# Nanobody designs against a clostridial dinitrogenase iron-molybdenum cofactor biosynthesis protein

The starting design was a nanobody (VHH) that sat with all three CDR loops against a largely acidic patch of the dinitrogenase iron-molybdenum cofactor biosynthesis protein from Clostridia. All structures here were predicted, and all outcomes were calculated from their interfaces rather than measured.

Target: MKKIAVPTDGDNVAQHFGRCPQYTIVEADGDEIKSKELIENPGHKPGFLPKYLNERNVDVVLAGGMGRRAKDLFDQNGIESETGVTGVVDEAIEEYLAGNLDAEGDICDHDEHDCDH

Starting design: QVQLVETGGGLVQPGGSLRLSCAASGFTFSLQRMGWARQVPGKGLEWVSYIYSSGTAYYQSSVKGRFTISRDNAKSTVYLQMNSLKPEDTAVYYCARPVGLPRDFGGSVGMAYWGQGTQVTVSS

In silico complex, binder last:
């Protein structure tokens, strides 16, 4: 069972991990989505959200973008985080579970050097 | 246990229409991507169309504009409306819940949960 959190604004993946009205929380068993819930953003404190999600046993975060502090805290807690995710939340989750959403491969701000994720 | 039951196949003249239905059970239907595939005589199994839980749909090029996939989450049912049917649409049509399906239609069919199929025959 994998738990996926997506910062959510309306039907869409929010642009910023911490600046979103809500989070979509999905539990999946392999390719099957078992449950979906929508929760209000619980915090405005720096560093609170990665701890909150870790305590809820979140395994994966799919976001448009996030700050380095949030990324570091996810890494420290063994939470996979994918950035550059856009579009409808439900479709992003379904594509992730199907193996079609490679966040580093789908959206990468290339300069003359390769993107290092 | 995942169960998918197709109905609505039959014999139809070229230019005619059919509507296929697929009743689903044994999983959380409203949260899953669903699809239709077909086994054309003398060819392998191929994807025809699929629909996300959001309602967004995709079609292989040979049916785009003629076929419409839709879903009714309250009834756990997926539909395929087939218009302007051609003899080359003759096939056994299968309802599916895909597993790891690539977005494009150029690859192999891959793994899925399948129904038993319903025959569509387009002939004079």

Residues are numbered sequentially along each chain. CDR1 lay along the target strand from Glu32 to Ser35, while CDR2 faced a helix bearing Glu91, Glu94 and Glu95. CDR3 reached the target's loop residues Asp31 and Asn100. Salt bridges joined binder Arg33 to target Glu95, and binder Arg97 to target Asp31 and Glu32. Each design carried binder mutations made on the incumbent, the best design so far.

Design 1. With L31Y and S53Q, computed binding went down sharply. Binder Leu31 had rested against target Ile33 and Ser35, and binder Ser53 had hydrogen-bonded to target Glu94. Larger side chains may have crowded either spot, but the variant could not be placed reliably.

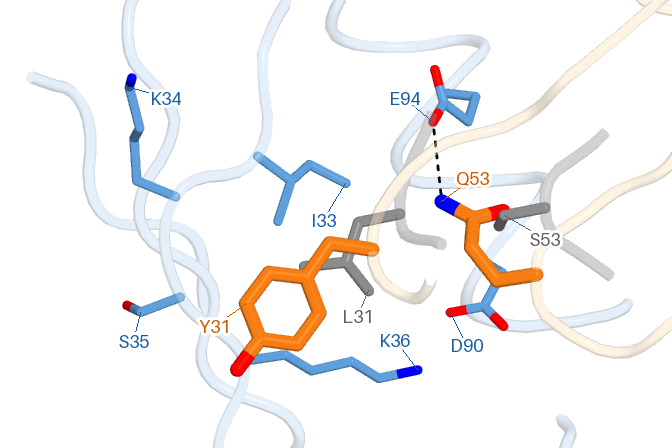
L31Y and S53Q near target Ile33, Ser35 and Glu94, with old side chains gray, new ones orange and target residues blue. Here and below, any dashes link polar atoms that lie close in one sampled model; the text counts only contacts that most of the models share.

Design 2. S54T with G100K gave a predicted loss. Binder Ser54 had hydrogen-bonded to target Glu91, while Gly100 in CDR3 had only grazed target Ala98. No dependable pose emerged, so a lack of room for the added methyl group or the lysine was only a possibility.

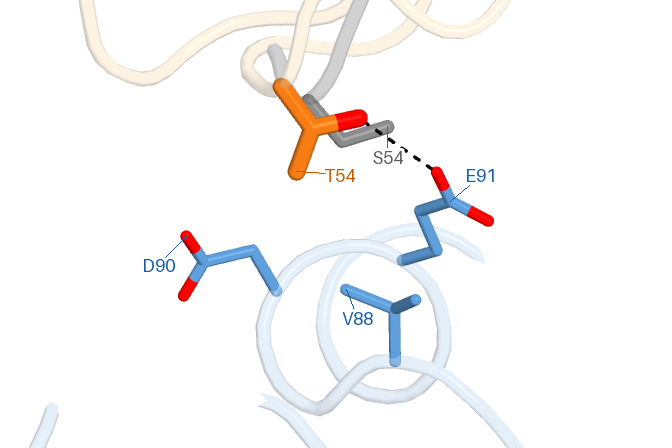
S54T beside target Val88, Asp90 and Glu91.

Design 3. L31V and R97G were strongly disfavored by the calculation. Glycine removed the charge that had paired with target Asp31 and Glu32, and valine shortened the side chain lying on the strand. Either could explain why the binder's position became uncertain.

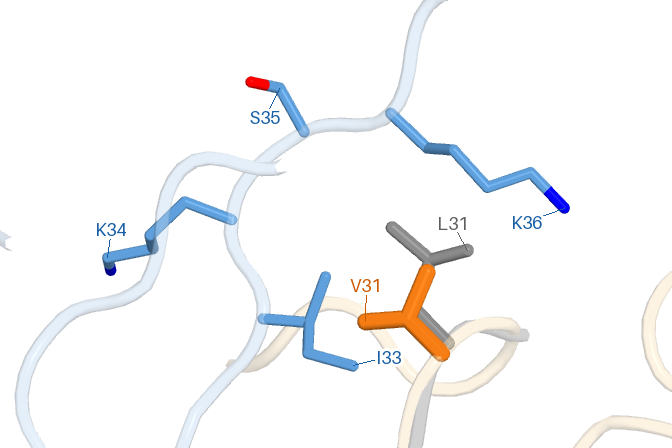
L31V, overlaid on the earlier pose, beside target Ile33 to Lys36.

Design 4. T56N plus R97M brought a large predicted loss and no trustworthy pose. Binder Thr56 had touched and hydrogen-bonded to target Glu91. Methionine kept much of arginine's length but could not form its salt bridges, which suggested that charge mattered at position 97, although T56N may have contributed.

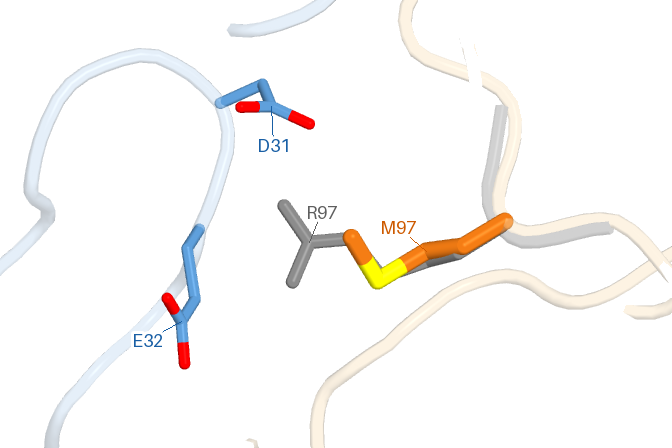
R97M, overlaid on the earlier pose, beside target Asp31 and Glu32.

Design 5. Y52R and T56R sent computed binding far down. Binder Tyr52 had lain across target Glu91, Glu94 and Glu95, hydrogen-bonding to the last. Arginines complemented these glutamates in charge, yet no reliable pose resulted, so shape and hydrogen-bond geometry may have counted for more.

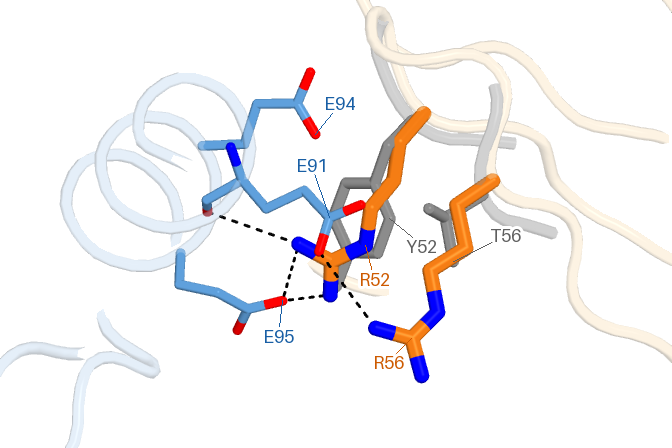
Y52R and T56R beside target Glu91, Glu94 and Glu95.

Design 6. The pair V99K and P102L was disfavored by the calculation. In CDR3, Val99 had leaned on target Asp31 and Pro102 had brushed target Asn100. Replacing a branched residue and a rigid proline may have loosened the loop, though the model was too uncertain to show new contacts.

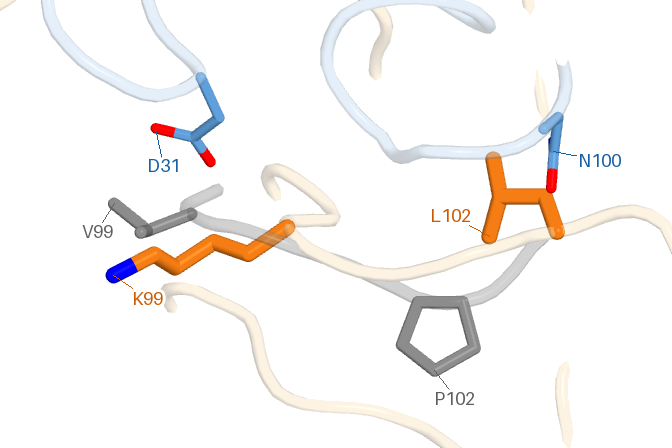
V99K and P102L beside target Asp31 and Asn100.

Design 7. Q32H and R103L produced a steep predicted loss. Binder Gln32 had hydrogen-bonded to the backbone of target Ile33, whereas binder Arg103 had only skimmed target Glu95 and Asn100. The pose was unresolved, but histidine may have missed the backbone bond, and leucine removed a positive charge near an acidic surface.

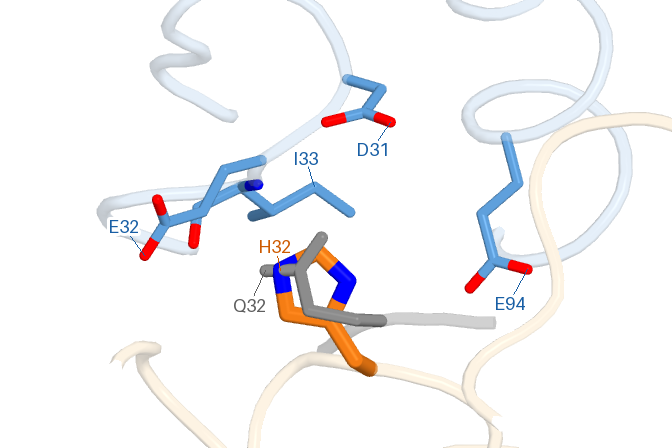
Q32H beside target Asp31, Glu32, Ile33 and Glu94.

Design 8. After Y52F and G100R, computed binding fell a long way. Phenylalanine kept the ring but lacked the hydroxyl for bonding to target Glu95, while arginine put bulk where CDR3 had a flexible glycine. The variant had no convincing placement, and the two effects could not be separated.

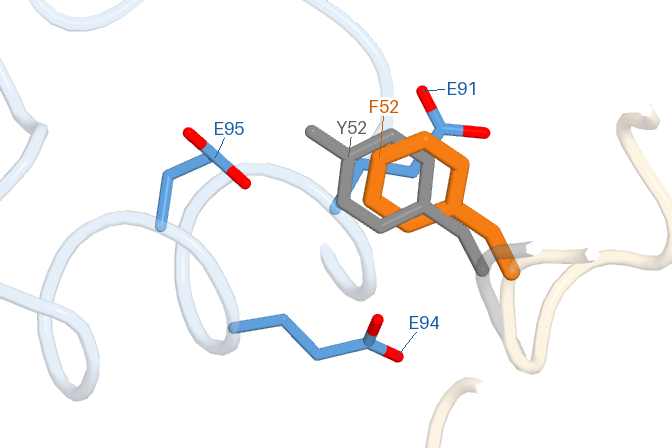
Y52F beside target Glu91, Glu94 and Glu95.

Design 9. T28D with L31V was heavily disfavored by the calculation, leaving the pose in doubt. Binder Thr28 had bonded through its backbone to target Glu32, which an aspartate might repel. Valine at position 31 may again have reached the strand less well than leucine.

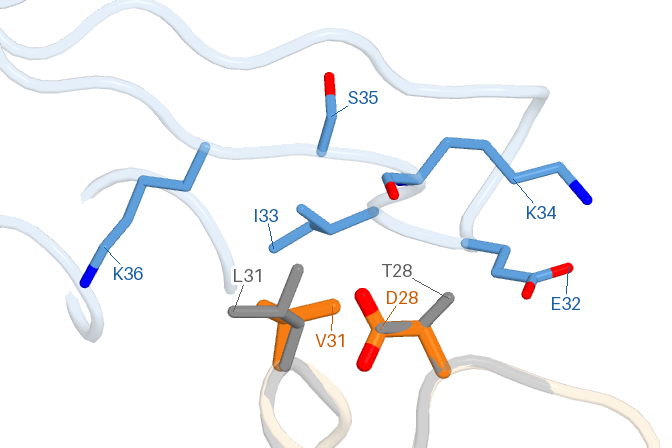
T28D and L31V, overlaid on the earlier pose, beside target Glu32 to Lys36.

Design 10. Q32N and L101V gave a large predicted gain, and this design became the incumbent. The shorter Asn32 kept the hydrogen bond to the backbone of target Ile33 and now packed against that residue as well as Glu32. Binder Val101 preserved the backbone bond to target Asn100. Elsewhere, binder Leu31 gained contact with target Lys36, while binder Arg97 stopped packing against target Glu32. CDR1 seemed to fit the strand more closely, but neither mutation was tested alone.

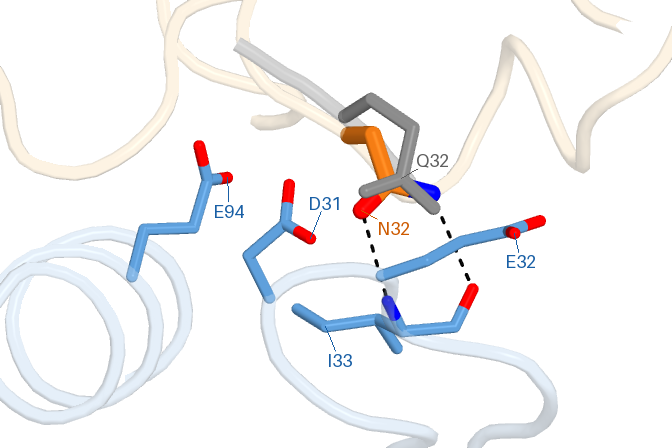
Q32N beside target Asp31, Glu32, Ile33 and Glu94.

Design 11. T28V and D104P lowered computed binding relative to the new incumbent. Binder residue 28 exchanged its hydrogen bonding with target Glu32 for packing against target Lys34, and binder Arg97 again lay against target Glu32. Position 104 had no persistent target contact before or after, so any cost of the proline may have come through the shape of CDR3.

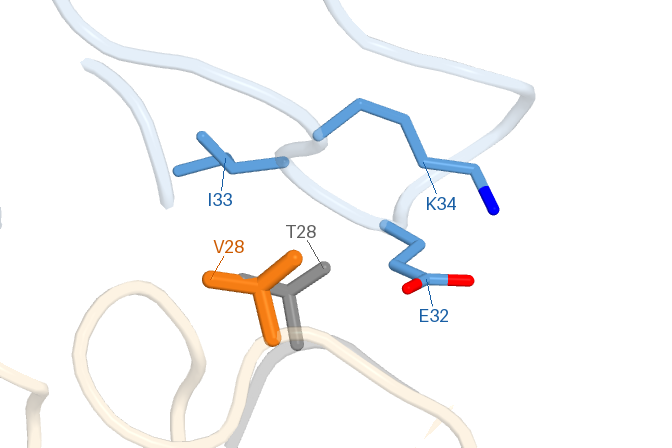
T28V beside target Glu32, Ile33 and Lys34.

Design 12. L31G plus R103S led to a large predicted loss, with no credible pose. Binder Leu31 had spanned target Ile33, Ser35 and Lys36, a surface that glycine had no side chain to cover. Serine was probably also too short to keep the incumbent's hydrogen bond from Arg103 to the backbone of target Asn100.

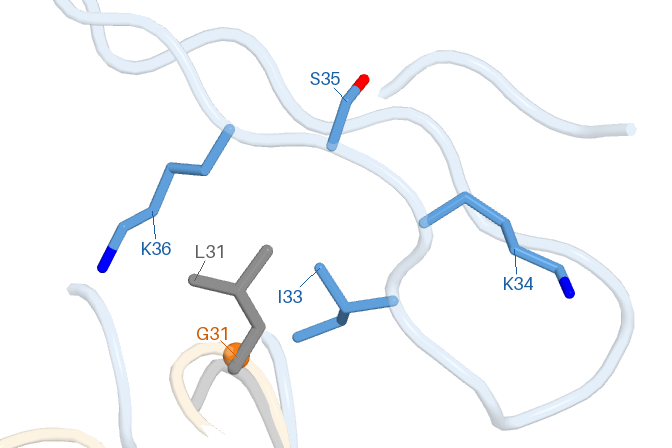
L31G beside target Ile33 to Lys36.

Design 13. With L31N and R103L, computed binding dropped steeply. Asparagine was near leucine in size but polar, and Leu103 had no side-chain donor for the backbone of target Asn100. The new contacts could not be established, but the result was consistent with a need for nonpolar packing at position 31.

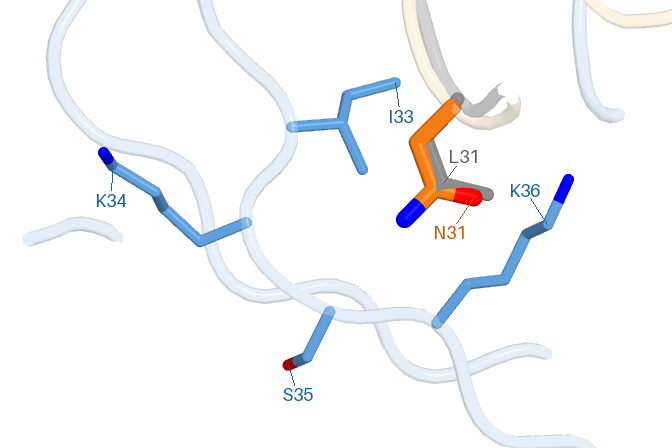
L31N beside target Ile33 to Lys36.

Design 14. T28V with Y58K was favored by the calculation and became the incumbent. Binder Val28 again traded hydrogen bonding with target Glu32 for contact with target Lys34, while binder Phe27 and Arg97 settled against that glutamate. In CDR2, Lys58 made no lasting contact where tyrosine had hydrogen-bonded to target Glu91, and binder Arg33 lost a backbone bond to target Glu94. These contacts did not clearly explain the gain. The contrast with design 11 pointed to the partner mutations: lysine may have helped through long-range attraction to the acidic surface, or Pro104 may have masked a benefit of valine.

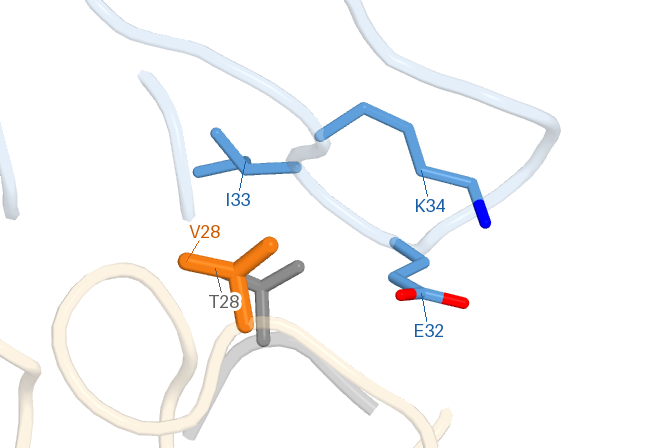
T28V beside target Glu32, Ile33 and Lys34.

Design 15. N32R and R103L caused a large predicted loss, and the pose shifted. Binder Arg32 bonded to the backbone of target Asp31 instead of Ile33, and Leu103 touched target Glu91 where arginine had touched Glu95. Binder Arg33 switched its salt bridge from target Glu95 to Glu91, while binder Phe27 and Val28 lost their strand contacts. The long Arg32 may have pushed CDR1 out of place, although every design containing R103L fared poorly.

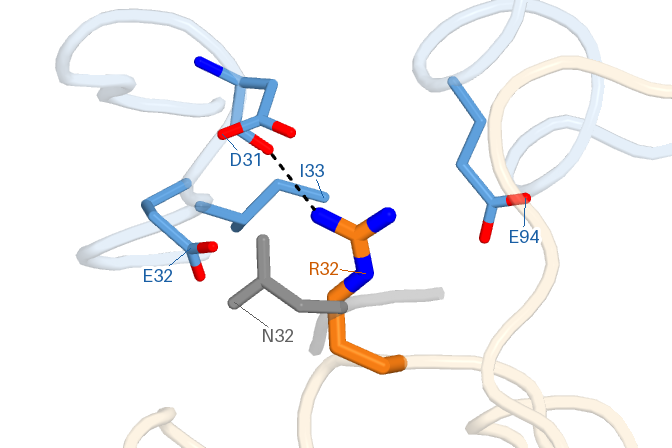
N32R beside target Asp31, Glu32, Ile33 and Glu94.

Design 16. G26Y and P102S took computed binding down. Binder position 26 made no consistent target contact as either residue, Ser102 only brushed target Asn100, and binder Phe27 came away from target Glu32. Replacing a glycine and a proline may have altered the loops' shapes.

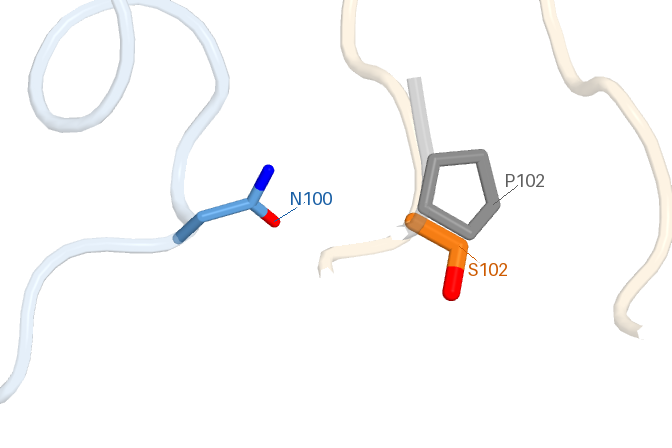
P102S beside target Asn100.

Design 14 was the best overall, carrying T28V, Q32N, Y58K and L101V. Its computed binding was far above that of the starting design, and its interface was predicted with confidence.

Final design: QVQLVETGGGLVQPGGSLRLSCAASGFVFSLNRMGWARQVPGKGLEWVSYIYSSGTAKYQSSVKGRFTISRDNAKSTVYLQMNSLKPEDTAVYYCARPVGVPRDFGGSVGMAYWGQGTQVTVSS

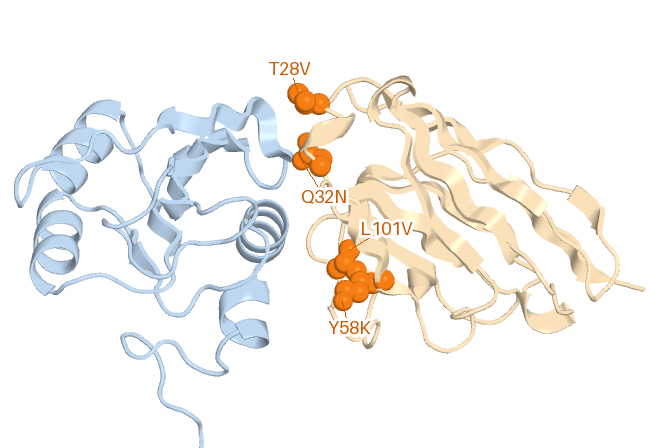
The final complex, with the target pale blue, the binder pale orange and the side chains changed from the start as orange spheres.

Along the target's strand, the predictions favored a close-fitting CDR1, with nonpolar Phe27, Val28 and Leu31 for packing and a short amide, Asn32, bonded to the backbone of target Ile33. Against the helix glutamates, they favored binder Arg33 for a salt bridge, the ring and hydroxyl of Tyr52, and small hydroxyl side chains at 53, 54 and 56. In CDR3, the favored arrangement had positive Arg97 and compact Val99 at target Asp31, the Val101 backbone bonded to target Asn100, and the long Arg103 against target Glu95.

Because mutations came in pairs, the preferences at single positions remained inferences. The predictions argued against replacing binder Leu31 or Tyr52, removing arginine from 97 or 103, putting histidine or arginine at 32, and disturbing the loop residues Gly26, Gly100 and Pro102. Despite the target's acidity, added positive charge appeared in a favored design only at position 58, outside steady contact, and every design that added it at a contacting position was disfavored.